# Designing an antibody against a DHHA1 domain-containing protein

The target is a bacterial DHHA1 domain-containing protein: MKIPDVEERLHFYMEHEEYFEMQIRKCSKLHDKLVIVDLRDEEIIYAGNRFTIYAIFPDCNISIQITHSADGGQTIFATGKSIINRTSKTNIGGLMLEYGGGGHAAAGTCRIDNDKAAAVLKELVSRINADG

The starting antibody Fv, numbered sequentially along each chain, is: VH: QVQLVQSGAEVKKPGASVKVSCKASGYTSTDYSIHWVRQAPGQGLEWMGRIKFGKGITKYAPRLQDRVTMTRDTSTSTVYMELSSLRSEDTAVYYCARLPNSPISHFDYWGQGTTVTVSS VL: DVVMTQSPLSLPVTLGQPASISCKSSQSFSESYAKRYLNWFQQRPGQSPRRLIYELSNRASGVPDRFSGSGSGTDFTLKISRVEAEDVGVYYCMQNFEPPWTFGQGTRLEIK

Every structure and effect on binding here is a computer prediction, not a measurement.

Step 1. If isoleucine goes in place of heavy-chain Lys55 and aspartate in place of light-chain Tyr33, binding is predicted to weaken. Lys55 rests against the target's Ala70, and Tyr33 against its Arg25 and Lys26. Aspartate might seem a good match for those basic residues, but it gives up a broad ring. The variant cannot be placed reliably on the target, so the cause stays open, and the starting design stands.

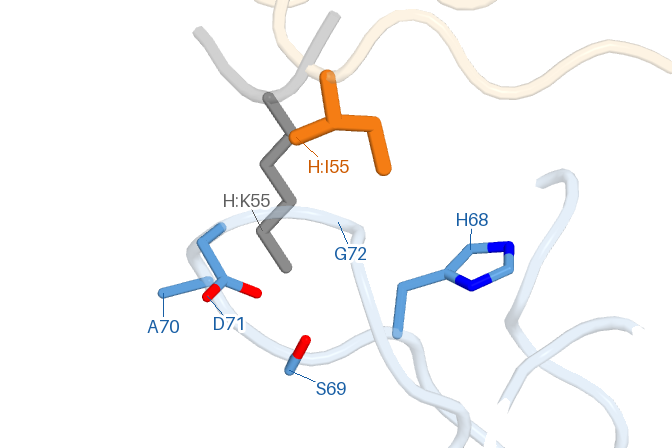
Isoleucine (orange) in place of heavy-chain Lys55 (gray), with target residues His68 to Gly72 in blue. Only one of the repeated predictions is pictured each time, with dashes for its possible hydrogen bonds; only those that persist from model to model count as bonds in the text.

Step 2. The bottom line on histidine in place of heavy-chain Lys55 and phenylalanine in place of light-chain Leu38 is improved predicted binding. In CDR-H2, histidine keeps the lysine's contact with target Ala70, adds a hydrogen bond to its backbone, and lies against Asp71 and Gly72 as well. A compact, polar ring seems to suit this target loop. Light-chain position 38 has no lasting target contact with either side chain, though it could contribute indirectly. Both substitutions are kept.

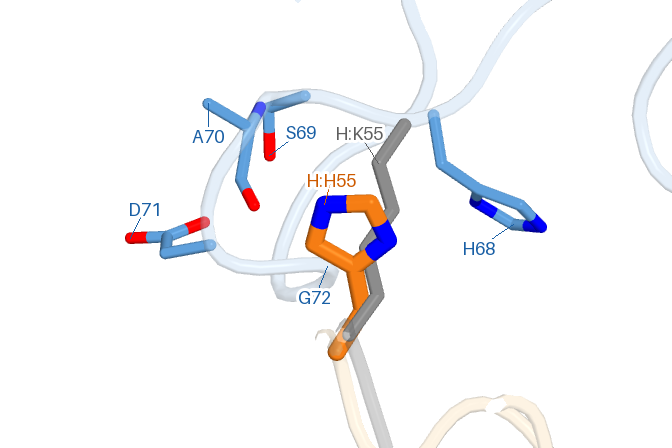
Histidine in place of heavy-chain Lys55, beside target Ala70, Asp71 and Gly72.

Step 3. Next to the best design so far, the variant with phenylalanine in place of heavy-chain Ser33 is predicted to bind worse. The CDR-H1 serine touches target Glu43, while the ring spreads across Asp41, Glu42 and Glu43, and its own backbone hydrogen-bonds to Glu43. However, heavy-chain Lys52 loses its hydrogen bond to the backbone of target Arg40. That loss, or covering acidic groups with a nonpolar ring, may outweigh the added contact. Serine stays.

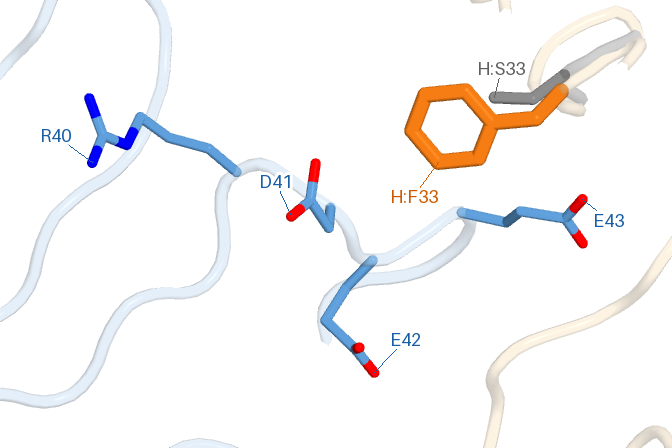
Phenylalanine in place of heavy-chain Ser33 near target Arg40 to Glu43, with the old binder laid onto the new pose.

Step 4. The binder takes leucine in place of heavy-chain Ile104, with no net effect on predicted binding. This CDR-H3 isoleucine sits against target Phe12, which leucine only grazes, so a snug fit there appears to matter little. The substitution is not kept.

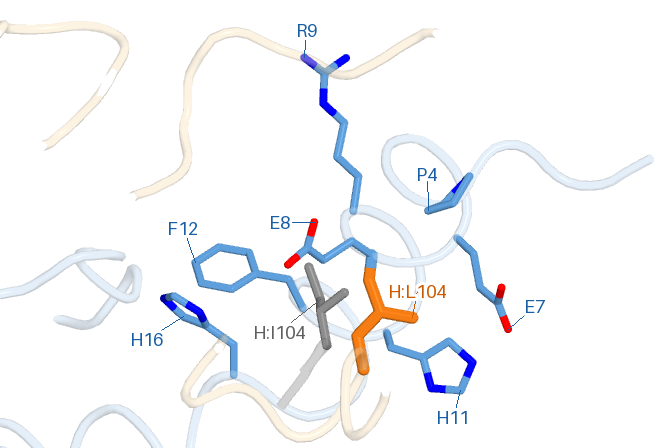
Leucine in place of heavy-chain Ile104, with target residues including His11, Phe12 and His16.

Step 5. With arginine in place of heavy-chain Lys52 and phenylalanine in place of light-chain Pro99, binding is expected to improve. The CDR-H2 lysine hydrogen-bonds to the backbone of target Arg40 and Glu42, whereas arginine only brushes those residues and Glu43. In CDR-L3, phenylalanine reaches target Asp41, where proline has no regular contact. The new packing is a plausible source of the gain, but neither substitution is tested alone. Both go forward.

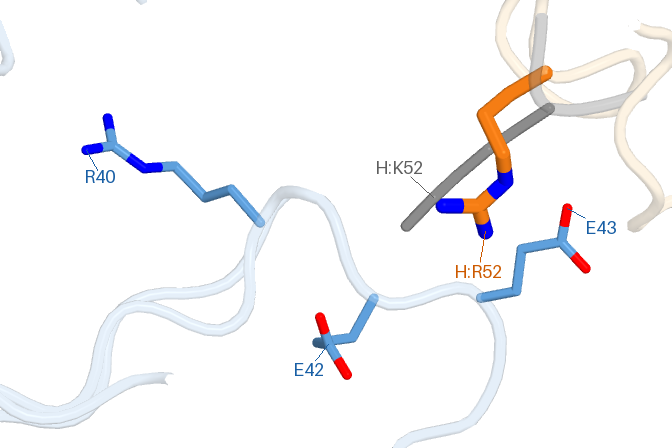
Arginine in place of heavy-chain Lys52, with target Arg40, Glu42 and Glu43.

Step 6. The verdict on serine in place of heavy-chain Gly54 is that modelled binding is essentially unaffected. Neither residue holds a contact with the target from this spot in CDR-H2, so the added hydroxyl probably has nothing to engage. Glycine stays.

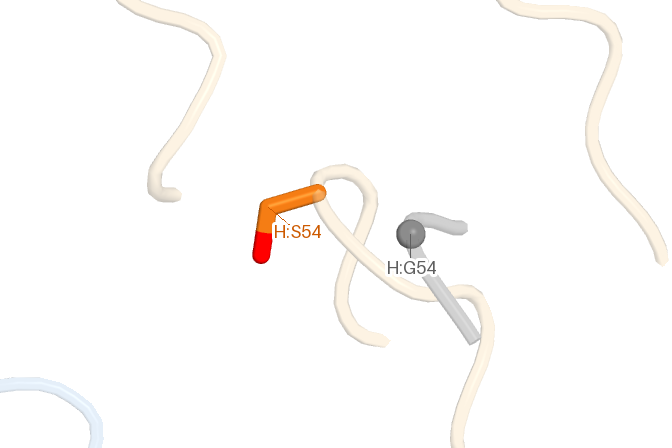
Serine in place of heavy-chain Gly54, with no target residue near enough to draw.

Step 7. Compared with the best design so far, the variant with valine in place of heavy-chain Pro103 is predicted to bind about equally well. Both lean on target Tyr19 from CDR-H3, suggesting that a small nonpolar surface is enough, with or without proline's rigid ring. Proline is retained.

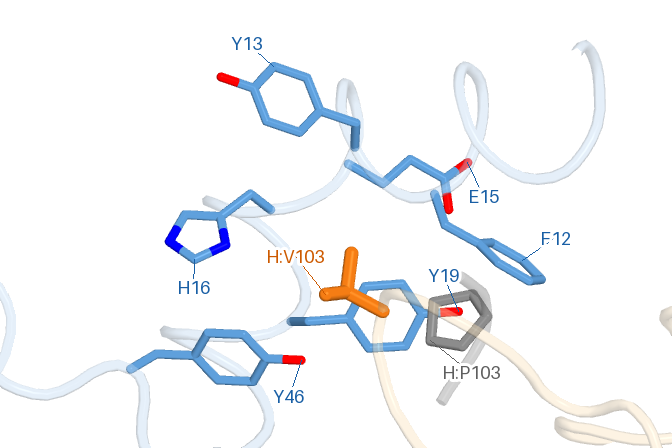
Valine in place of heavy-chain Pro103 near target His16, Tyr19 and Tyr46, with the old binder laid onto the new pose.

Step 8. The binder receives tyrosine in place of heavy-chain Arg98 and histidine in place of light-chain Phe99, and what follows is impaired predicted binding. The CDR-H3 arginine forms a salt bridge with target Glu43, while tyrosine finds no stable partner. Histidine still meets target Asp41, as phenylalanine does. The lost charge pair is therefore the likelier cause, though the two effects are not separated. Both substitutions are dropped.

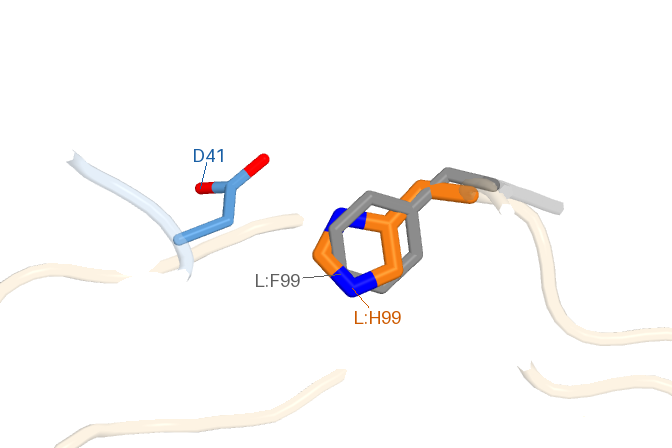
Histidine in place of light-chain Phe99, beside target Asp41.

Step 9. If lysine goes in place of heavy-chain Ser33 and asparagine in place of light-chain Glu55, binding is predicted to weaken sharply. Ser33 now just skims target Glu43, while Glu55, in CDR-L2, lies against target Tyr19 and hydrogen-bonds to it. Lysine may be too long despite its complementary charge, and asparagine too short to hold the tyrosine. With no dependable structure for this complex, these remain guesses. Neither is kept.

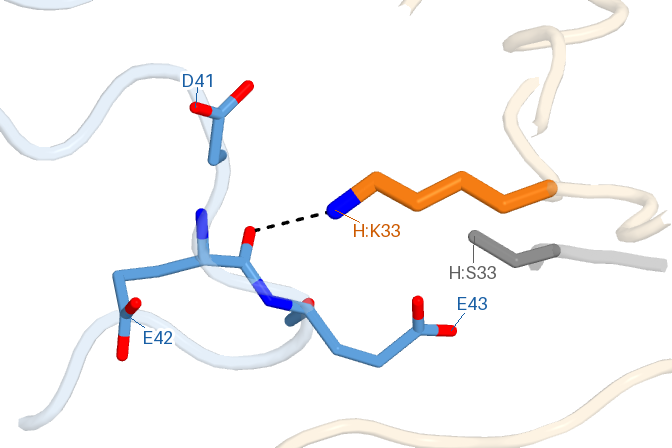
Lysine in place of heavy-chain Ser33, with target Asp41, Glu42 and Glu43.

Step 10. The bottom line on isoleucine in place of heavy-chain Ser102 and leucine in place of light-chain Glu55 is poorer predicted binding. The serine lightly touches target Ile44 and Tyr46, and isoleucine settles more firmly on Ile44. Heavy-chain Asn101 and Ile104 also gain contact with target Glu43 and Tyr19, respectively. But leucine's side chain cannot hydrogen-bond, and Glu55's hold on Tyr19 disappears, which may cost more than the new packing returns. The pair is set aside.

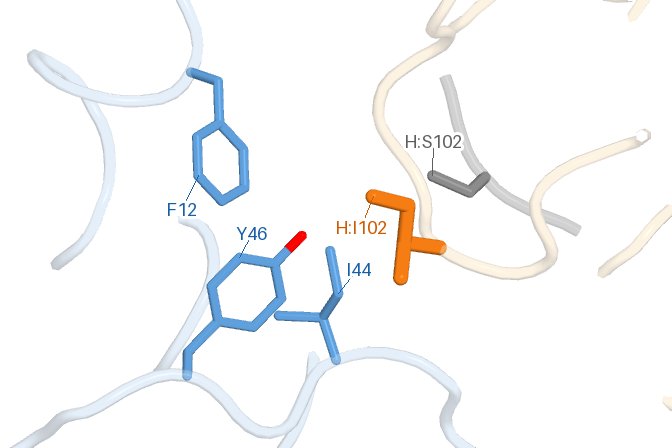
Isoleucine in place of heavy-chain Ser102, with target Phe12, Ile44 and Tyr46.

Step 11. Next to the best design so far, the variant with threonine in place of light-chain Tyr37 is predicted to bind far worse. The CDR-L1 tyrosine lies across Met22 and Lys26 on a target helix, contacts the short threonine does not maintain. The effect spreads: light-chain Glu55 lets go of target Tyr19, and heavy-chain Ile104 moves from target Phe12 to Tyr19. The ring seems to help seat the neighboring loops, and it stays.

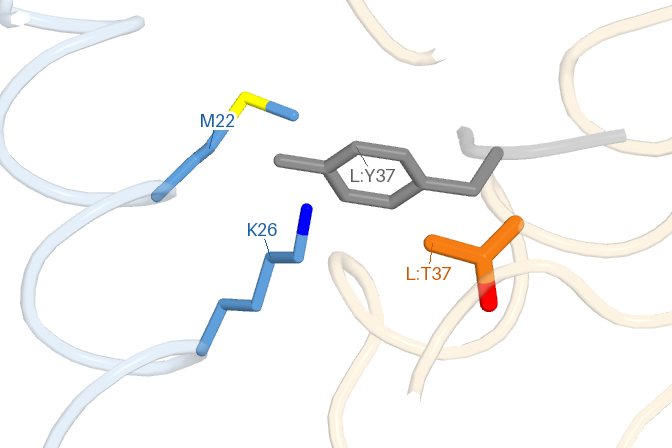
Threonine in place of light-chain Tyr37, with target Met22 and Lys26.

Step 12. The binder takes serine in place of heavy-chain His55 and tryptophan in place of light-chain Arg36, and computed binding suffers. Serine only grazes target Ala70, Asp71 and Gly72, giving up histidine's closer fit. Tryptophan covers target Glu18, Tyr19 and Met22, but lacks arginine's salt bridge to Glu18 and hydrogen bond to Tyr19. Either loss could explain the decline, which comes despite a new hydrogen bond from heavy-chain Arg52 to the backbone of target Glu43. Neither substitution is kept.

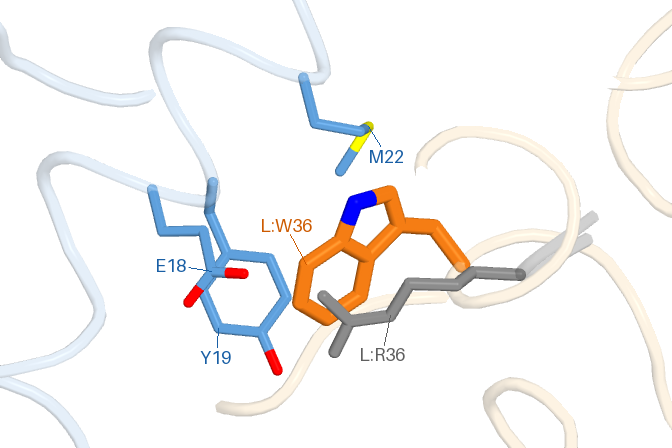
Tryptophan in place of light-chain Arg36, with target Glu18, Tyr19 and Met22.

Step 13. If leucine is introduced in place of heavy-chain Ile57, binding is expected to improve. Both side chains sit against target His68 and Gly72 from CDR-H2, so the contacts do not explain the gain. Leucine's different branching may simply fit better. It is carried forward.

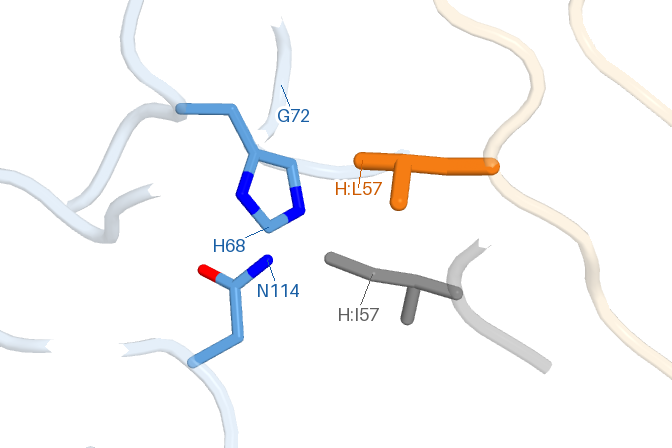
Leucine in place of heavy-chain Ile57, with target His68, Gly72 and Asn114.

Step 14. For a heavy chain with phenylalanine in place of Ser33, glutamate in place of Asn101, and leucine in place of both Ile104 and Ser105, the verdict is improved predicted binding. Phe33 trades serine's hydrogen bonds to target Glu43 for packing against it. Glu101 gives up asparagine's hydrogen bond to the backbone of target Asp41, but forms a salt bridge with target Lys26 and bonds to Glu43 through its own backbone. It also brings negative charge close to target Glu42 and Glu43, a possible cost. Leu104 rests on target His16 and Tyr46, where isoleucine makes only glancing contacts, and Leu105 reaches target Glu43 and Ile44, which serine does not. Heavy-chain Arg52 gains a hydrogen bond to the Glu43 backbone. Alone in an earlier design, Phe33 is unfavorable and Leu104 neutral, so either their surroundings now suit them or the other substitutions carry them. All four are kept.

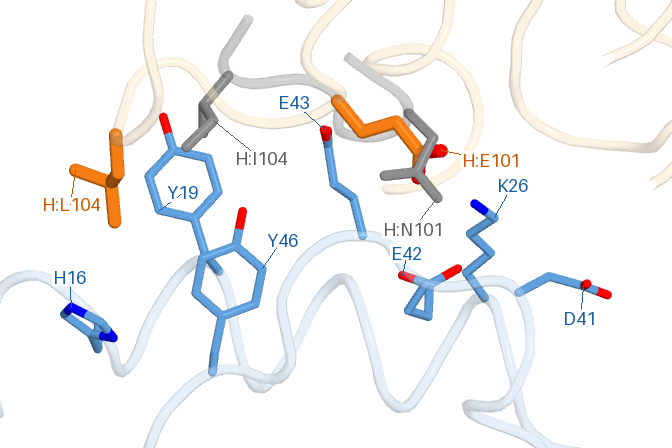
Glutamate in place of heavy-chain Asn101 and leucine in place of heavy-chain Ile104, with target residues including His16, Lys26, Glu43 and Tyr46.

Step 15. Against the best design so far, the variant with phenylalanine in place of heavy-chain Pro100 and tryptophan in place of light-chain Phe97 is predicted to bind much worse. Pro100 brushes target Glu43, and Phe97 lies against target Lys26. Larger rings might crowd the interface, or losing proline might reshape CDR-H3, but the modelled complex is too uncertain to say. Both are dropped.

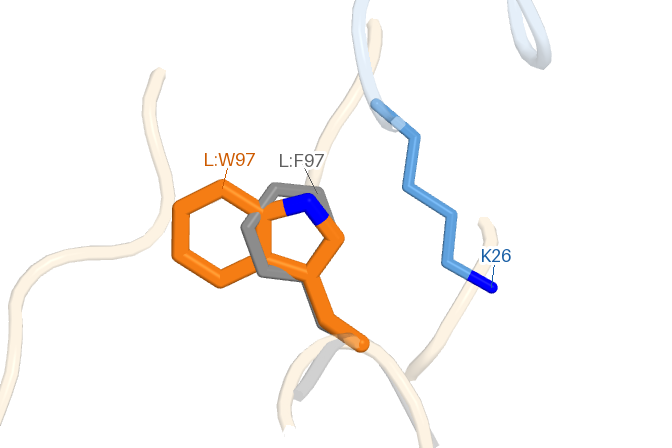
Tryptophan in place of light-chain Phe97 near target Lys26, with the variant laid onto the earlier design's pose.

The best design overall comes from step 14. Its interface is confidently modelled, and it is predicted to bind far better than the start: VH: QVQLVQSGAEVKKPGASVKVSCKASGYTSTDYFIHWVRQAPGQGLEWMGRIRFGHGLTKYAPRLQDRVTMTRDTSTSTVYMELSSLRSEDTAVYYCARLPESPLLHFDYWGQGTTVTVSS VL: DVVMTQSPLSLPVTLGQPASISCKSSQSFSESYAKRYFNWFQQRPGQSPRRLIYELSNRASGVPDRFSGSGSGTDFTLKISRVEAEDVGVYYCMQNFEFPWTFGQGTRLEIK

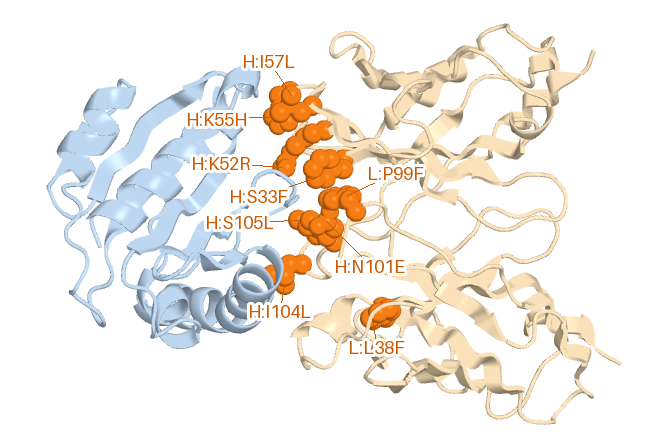
The final complex, with the target in pale blue, the binder in pale orange, and side chains that differ from the start as orange spheres.

The predictions favor a binder that meets the target's acidic loop, Asp41 to Glu43, with positive side chains. Heavy-chain Arg50 and Lys59 pair with Asp41, Arg98 pairs with Glu43, and Arg52 bonds to the loop's backbone. Heavy-chain Leu104 and Leu105 and light-chain Phe99 add nonpolar packing on and near that loop, though each is adopted alongside other substitutions. Against target His68 to Gly72, the favored heavy-chain residues are histidine at 55 and leucine at 57.

Along the target helix from Glu18 to Lys26, the predictions most clearly favor keeping the ring of light-chain Tyr37 on Met22 and Lys26. Around it, they prefer designs with matched polar partners: light-chain Arg36 for target Glu18, light-chain Glu55 for target Tyr19, and heavy-chain Glu101 for target Lys26. Heavy-chain positions 54 and 103 tolerate the small substitutions tried. The predictions argue against shrinking light-chain Tyr37, trading the charges of heavy-chain Arg98 or light-chain Arg36 and Glu55 for neutral side chains, and assuming that a bigger side chain will help just because it touches more of the target.